Engineer: The site on this type III secretion system chaperone from Comamonadaceae mixes hydrophobic side chains with threonines and acidic groups, across helices and loops. How does a nanobody cover the greasy parts while paying for the water it strips from the polar ones?

The target is: MNAVASSQPYSPQQVLAQAFDLEPALLFSETGQGQIQLDGALLHLQLYQENANVLLLMADLGQLPANDRRVIYQQMLVANSGWSALAGGALCTNESGERALLRLRLDLNTLDSEKLTHWLTAFVTAAEHWAAQLGAASPVHDQHAGAITASPQSVAFLHPIHLA

The starting nanobody is: QVQLVESGGSLVQPGGSLRLSCAASGRTSSIITMGWFRQAPGKEREFVAAIRLGGGRTNYADSAKGRFTLSRDNTKNTVYLQMNSLKPDDTAVYYCAAAKTLRLRLREETVAYWGQGTQVTVSS

Predicted starting complex, target first:
Amino acid sequence: MNAVASSQPYSPQQVLAQAFDLEPALLFSETGQGQIQLDGALLHLQLYQENANVLLLMADLGQLPANDRRVIYQQMLVANSGWSALAGGALCTNESGERALLRLRLDLNTLDSEKLTHWLTAFVTAAEHWAAQLGAASPVHDQHAGAITASPQSVAFLHPIHLA
Amino acid sequence: QVQLVESGGSLVQPGGSLRLSCAASGRTSSIITMGWFRQAPGKEREFVAAIRLGGGRTNYADSAKGRFTLSRDNTKNTVYLQMNSLKPDDTAVYYCAAAKTLRLRLREETVAYWGQGTQVTVSS
């Protein structure tokens, strides 16, 4: 046991609501799913609070350029091997290989409000960096038009990981 | 807590340029986004620009786009607002703002810390 007993558990929902400037009650559905539109990226969240107390984050970085995709996939593989941030996120694609995704799993039992805020910030920063590095998503003109729809199909890409 | 100190406000002629600085000190680890609001005489305070300290993504009010550039120096916890092509309508007290949100279009009620303001006057 450390020097001081901190008695107050934190509310992950309150931390997330503050970080995304949303009402806590609007953040998650009854099944623990949430979607947050950030500047140029759509963030999907899945919260499990029973015995696991886990937050899954997935950022849709956007559509990859149609040409040179083999080089882009190599960049993504190298990125995953080169150095992991403490967040331990993974850079991947959707099933068709046409969209880049960044995903991260957080064990909320190991965090407090300050640490959760740190990892959320790191995750969004990494998502923005990799969207740019991979050339994903964004002619500025099209940023609102196509790649940033909050659709159930985007959430479906999370099926293999929801049991982690 | 966090203290924000603005500097660089001055009197300039129309068409001129000015650079504002805002230095954050104290418990800055909780600050995610910093930016600028302004309040002209007789008007409500309005959003000008914000930058996310991680990654440097920016957002600008329409009145600032193309003329103002917001940047950061993470080694000093300082943000800078470079203002070019200044107009009399830009005359205002400029306030540094810091927030604990990842959202770049800040609202006054989500700002966690305010500076005391620096006066910018654009007059012939």

Analyst: Every structure and outcome here is computed, not measured. Residues are numbered sequentially along each chain, without an antibody scheme. Each round changes the best design so far, the incumbent, and is judged against it.

Engineer: In the binder's CDR2, Arg57 lies against target Asp39 and forms a salt bridge with Glu128. What verdict would you give phenylalanine in place of Arg57?

Analyst: Unfavourable; predicted binding goes down, and the incumbent stays. The pose shifts, with the ring against target Thr125, Glu128 and His129. That contact probably cannot repay the lost charge pairing.

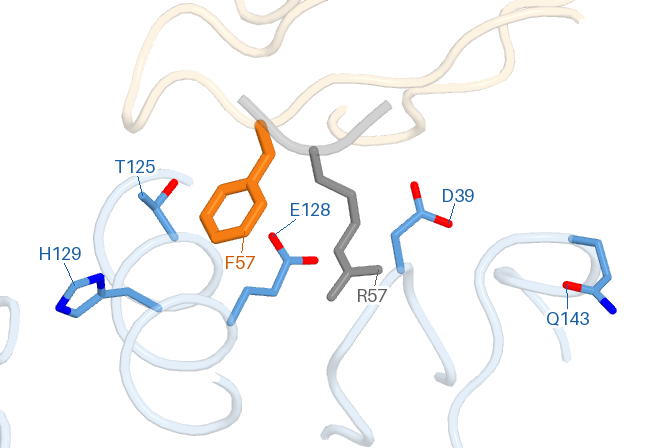
Phenylalanine (orange) in place of Arg57 (gray), with target residues including Asp39, Thr125, Glu128 and His129 in blue. These views use one predicted model apiece and draw its polar contacts as dashes; a bond that most other predictions lack is treated as absent in the text.

Engineer: In CDR3, Arg103 hydrogen-bonds to the target backbone at Phe20 and Gln37 and touches Phe20 and Asp21. Its neighbour Leu104 meets target Asp39. If I introduce leucine in place of Arg103 and lysine in place of Leu104, does binding go down?

Analyst: Yes, it is predicted to drop. Leu103 still touches target Phe20 and Asp21, and Lys104 makes a salt bridge with Asp39. The lost hydrogen bonds may outweigh that gain, though the two changes cannot be separated.

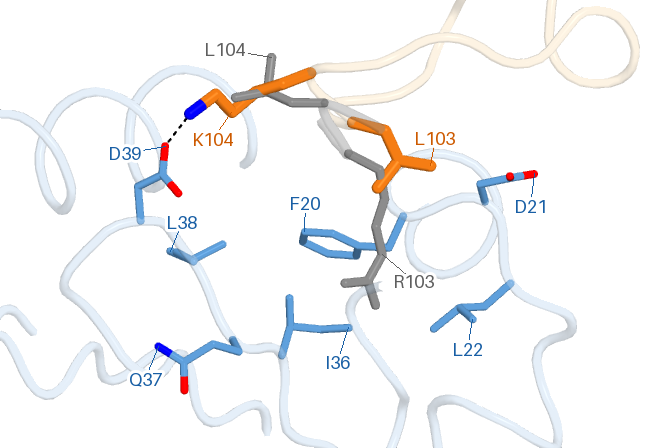
Leucine in place of Arg103 and lysine in place of Leu104, with target Phe20, Asp21, Gln37 and Asp39.

Engineer: Ile32 in CDR1 rests on target Thr117. Would histidine in place of Ile32 compromise the binder's hold?

Analyst: Yes, the predicted hold weakens. Histidine still reaches Thr117, but binder Lys100 loses target Gln18 and binder Leu102 loses target Val124. The broader ring may disturb how CDR3 sits.

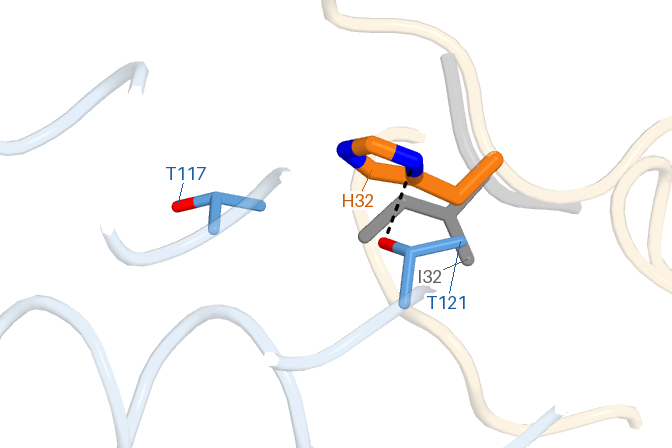
Histidine in place of Ile32, with target Thr117 and Thr121.

Engineer: Leu102 in CDR3 shares a backbone hydrogen bond with target Ala19 and nestles among Ala19, Phe20, Thr121 and Val124. What is your verdict on valine in place of Leu102, with tyrosine in place of Leu104 beside target Asp39?

Analyst: Strongly unfavourable; predicted binding falls a long way. The pose shifts, and Val102 keeps the backbone bond but packs only against target Phe20, while Tyr104 just grazes Asp39 and Glu128. Valine is probably too short for this patch, though tyrosine may share the blame.

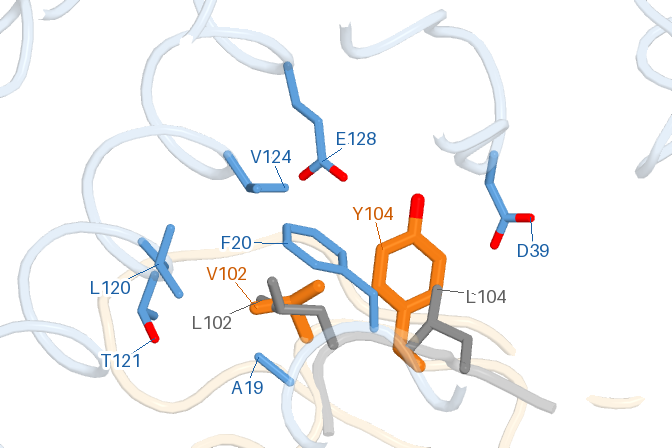
Valine in place of Leu102 and tyrosine in place of Leu104, with target Ala19, Phe20, Asp39, Thr121 and Val124.

Engineer: Back to Arg103, bonded to the target backbone, and Leu104, on target Asp39. With asparagine in place of Arg103 and histidine in place of Leu104, does binding go down?

Analyst: Yes, computed binding drops. In a shifted pose, Asn103 meets target Asp21 and Ile148, and His104 meets Gly146. The arginine's hydrogen bonds vanish, as does one from binder Gly54 to target Thr125, and the new contacts apparently do not compensate.

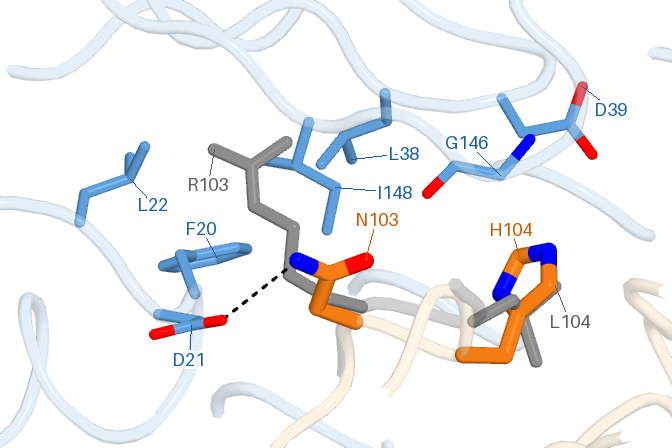
Asparagine in place of Arg103 and histidine in place of Leu104, with target Asp21, Asp39, Gly146 and Ile148.

Engineer: Gly54 in CDR2 makes that bond to Thr125 through its backbone. Would lysine in place of Gly54, plus phenylalanine in place of Leu104 at target Asp39, compromise the hold?

Analyst: Yes, the modelled hold loosens. Lys54 lies along target Thr121 and Ala122 without the backbone bond, and Phe104 finds no lasting partner. Either loss could be responsible, as could putting a charge against uncharged helix residues.

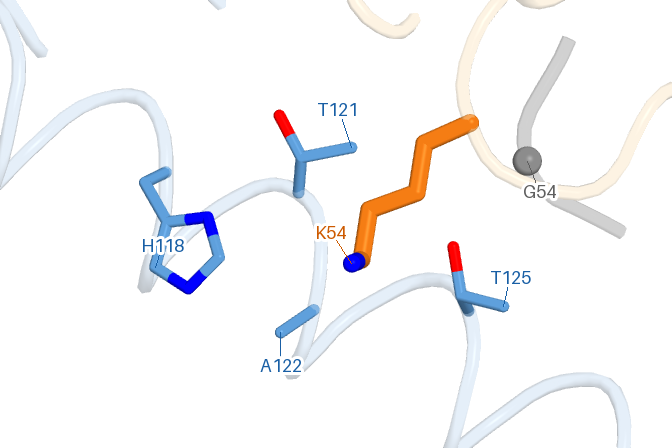
Lysine in place of Gly54, with target His118, Thr121, Ala122 and Thr125.

Engineer: Ser29 in CDR1 hydrogen-bonds to target Glu114. How would you judge arginine in place of Ser29?

Analyst: Neutral; predicted binding is about flat, so serine stays. Arginine makes no persistent contact despite the nearby acid, which suggests that the serine's bond is worth little.

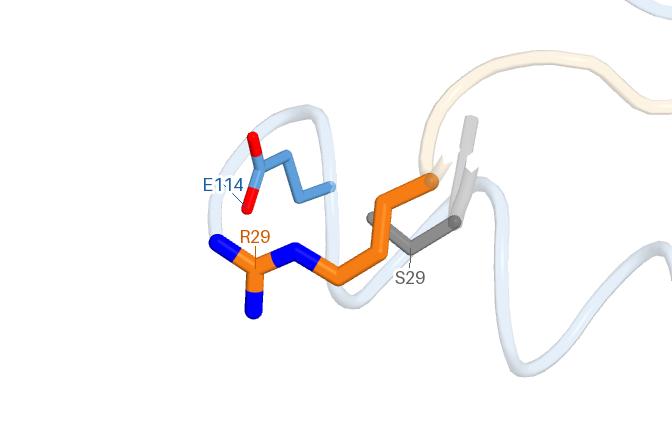
Arginine in place of Ser29, with target Glu114.

Engineer: In CDR3, Lys100 leans on target Gln18, as Leu104 does on Asp39. If I introduce asparagine in place of Lys100 and methionine in place of Leu104, does binding go down?

Analyst: Yes, it is expected to drop. Met104 keeps the contact with target Asp39, but Asn100 only brushes Gln18 and Ala19. Its shorter reach is a plausible cause, although neither change is isolated.

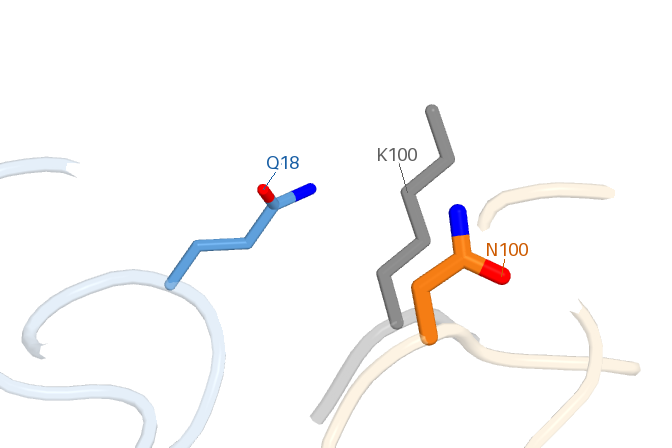
Asparagine in place of Lys100, with target Gln18.

Engineer: Next to Lys100 and its Gln18 contact, binder Thr101 hydrogen-bonds to the backbone of target Ala19. Would histidine in place of Lys100 and proline in place of Thr101 compromise the hold?

Analyst: Yes, severely, according to the prediction. The binder takes a different pose, with His100 lacking a steady partner and Pro101 scarcely reaching target Thr121. Proline removes the hydroxyl and constrains the backbone, which could misalign the loop, but histidine may contribute too.

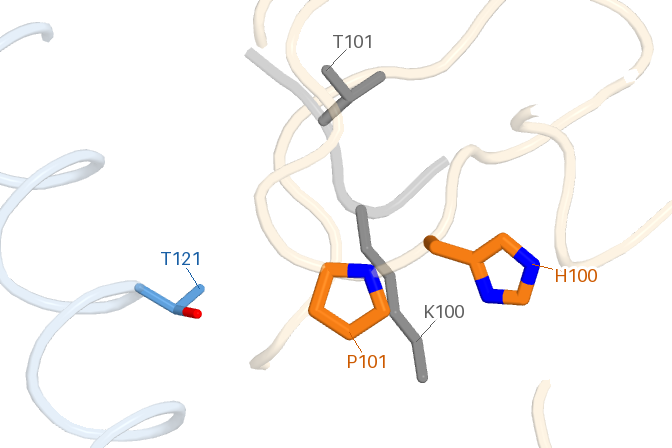
Histidine in place of Lys100 and proline in place of Thr101, with target Thr121 and the old binder laid onto the new pose.

Engineer: Arg52 in CDR2 forms salt bridges with target Asp39 and Glu128. What verdict would you give proline in place of Arg52?

Analyst: Very unfavourable; predicted binding falls steeply. No reliable pose emerges, so there are no new contacts to read. Proline cannot pair with the acids and may also distort CDR2. The starting design remains the incumbent.

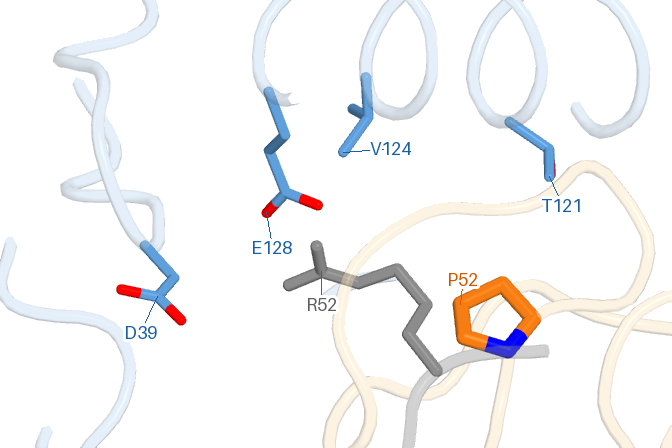
Proline in place of Arg52, with target Asp39, Thr121, Val124 and Glu128.

Engineer: Binder Leu102 sits among target Ala19, Phe20, Thr121 and Val124, and Arg103 bonds to the target backbone. With methionine in place of Leu102 and serine in place of Arg103, does binding go down?

Analyst: No, predicted binding goes up, making this the incumbent. Met102 keeps leucine's contacts and adds target Leu120, while Ser103 hardly touches anything. The pose shifts: binder Thr101 and Leu104 gain hydrogen bonds to the target backbone at Asp21 and Gly146, while binder Ser29 and Gly54 lose theirs and Ile32 leaves target Thr117. Methionine's reach may help, and the small serine may let the loop resettle.

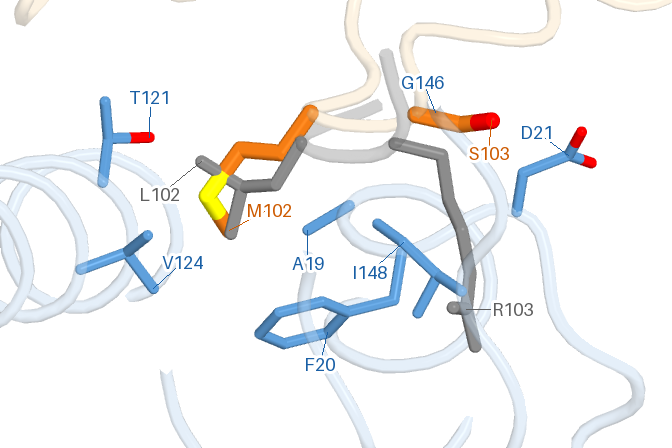
Methionine in place of Leu102 and serine in place of Arg103, with target Ala19, Phe20, Asp21, Val124 and Gly146.

Engineer: Binder Gly54 now only skims target Thr125. Would isoleucine in place of Gly54 compromise the hold?

Analyst: Unlikely; the predicted hold tightens, and the change is kept. Ile54 covers target His118, Thr121 and Ala122. Binder Ser29 and Ile32 regain their contacts and Arg52 reaches target Thr121, although the new bonds to Asp21 and Gly146 go. An uncharged, branched side chain probably buries helix surface that glycine leaves open.

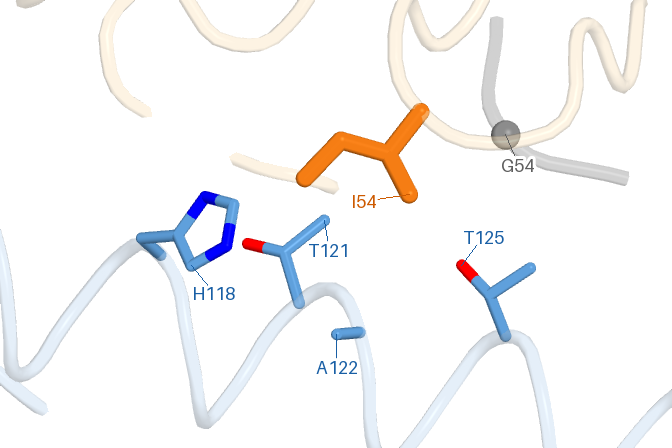
Isoleucine in place of Gly54, with target His118, Thr121, Ala122 and Thr125.

Engineer: Binder Ile32 now touches target Thr117 and Thr121. What is the verdict on threonine in place of Ile32?

Analyst: Favourable; computed binding goes up, giving a new incumbent. Thr32 touches only Thr121, so the contacts do not explain the gain. A compact polar side chain may suit this spot better than isoleucine or a histidine ring.

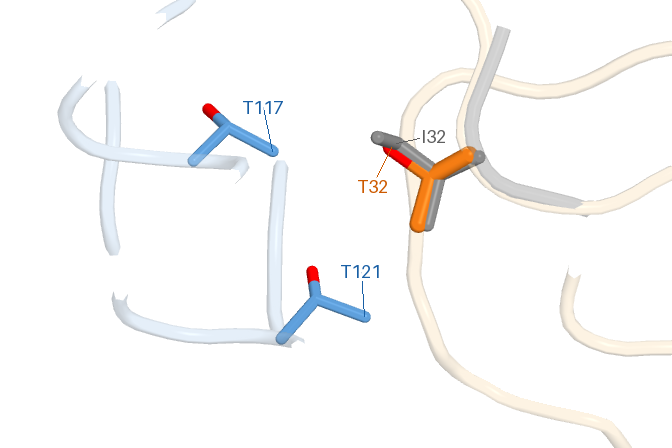
Threonine in place of Ile32, with target Thr117 and Thr121.

Engineer: Arg105 in CDR3 lies against Ala147 in a target loop. If I introduce valine in place of Arg105, does binding go down?

Analyst: No, it holds roughly steady in the prediction, and arginine stays. Valine touches the same alanine, so the contact seems to need neither length nor charge.

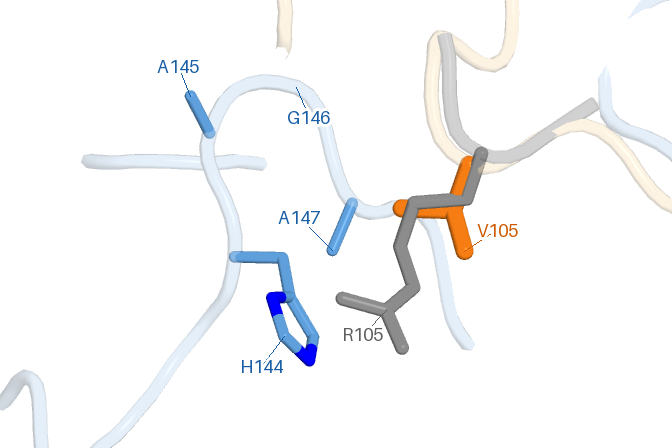
Valine in place of Arg105, with target His144, Ala145, Gly146 and Ala147.

Engineer: Binder Met102 now contacts target Ala19, Phe20, Leu120, Thr121, Val124 and Ile148. Would leucine in place of Met102 compromise the hold?

Analyst: Yes, the predicted hold weakens, so methionine stays. Leucine keeps the backbone bond to Ala19 but misses Leu120 and Ile148, and binder Thr32 loses target Thr121. This isolates methionine's value in the incumbent, probably because its longer, flexible chain fills the patch better.

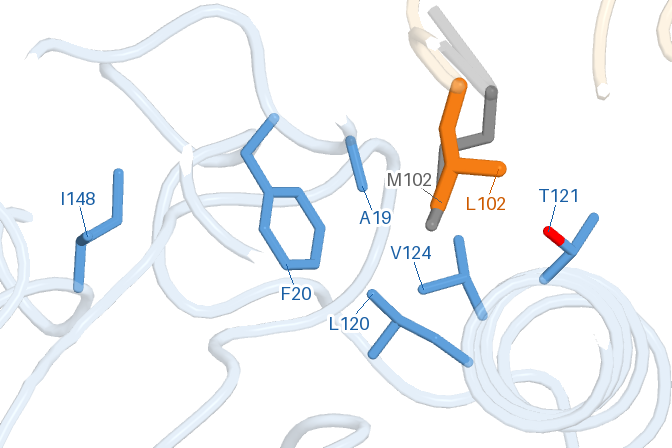
Leucine in place of Met102, with target Ala19, Phe20, Leu120, Val124 and Ile148.

Engineer: Arg27 in CDR1 has a salt bridge with target Glu114. What verdict would you give serine in place of Arg27?

Analyst: Neutral; predicted binding is about level, and the incumbent stands. Serine has no stable target contact. The salt bridge may barely repay the cost of taking its charges out of water.

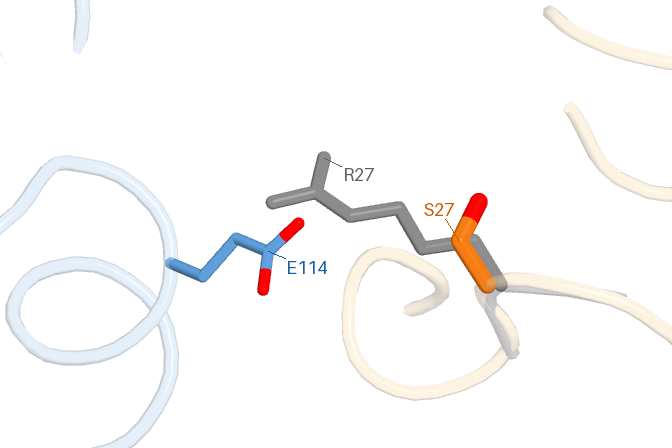
Serine in place of Arg27, with target Glu114.

Engineer: Which design comes out best overall?

Analyst: The one with threonine in place of Ile32, isoleucine in place of Gly54, methionine in place of Leu102 and serine in place of Arg103. It is predicted to bind far better than the start, with a confidently modelled interface.

Its sequence is: QVQLVESGGSLVQPGGSLRLSCAASGRTSSITTMGWFRQAPGKEREFVAAIRLIGGRTNYADSAKGRFTLSRDNTKNTVYLQMNSLKPDDTAVYYCAAAKTMSLRLREETVAYWGQGTQVTVSS

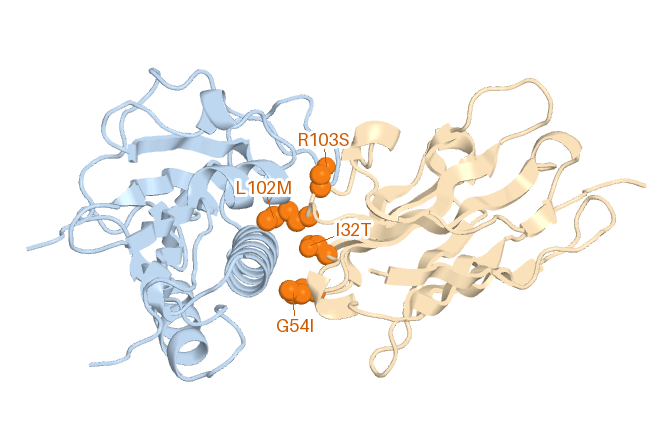
The final complex, with the target pale blue, the binder pale orange and side chains that differ from the start as orange spheres.

Engineer: So what does this target want from a binder?

Analyst: The predictions favour a long, flexible hydrophobic side chain at binder position 102, reaching target Phe20, Leu120 and Val124, with binder residues 101 and 102 hydrogen-bonded to the backbone of Ala19. Against the target helix around Thr121, they favour a branched hydrophobic residue at 54 and a small polar one at 32. Target Asp39 and Glu128 are well served by arginines at 52 and 57. Binder positions 27, 29 and 105 look more tolerant.

They argue against removing those CDR2 arginines or putting histidine at 32. From paired changes, and so less certainly, they also discourage valine at 102, proline at 101, lysine at 54 and replacing Lys100 or Leu104. Serine at 103 is compatible with the best predicted binding, but its own contribution is unknown.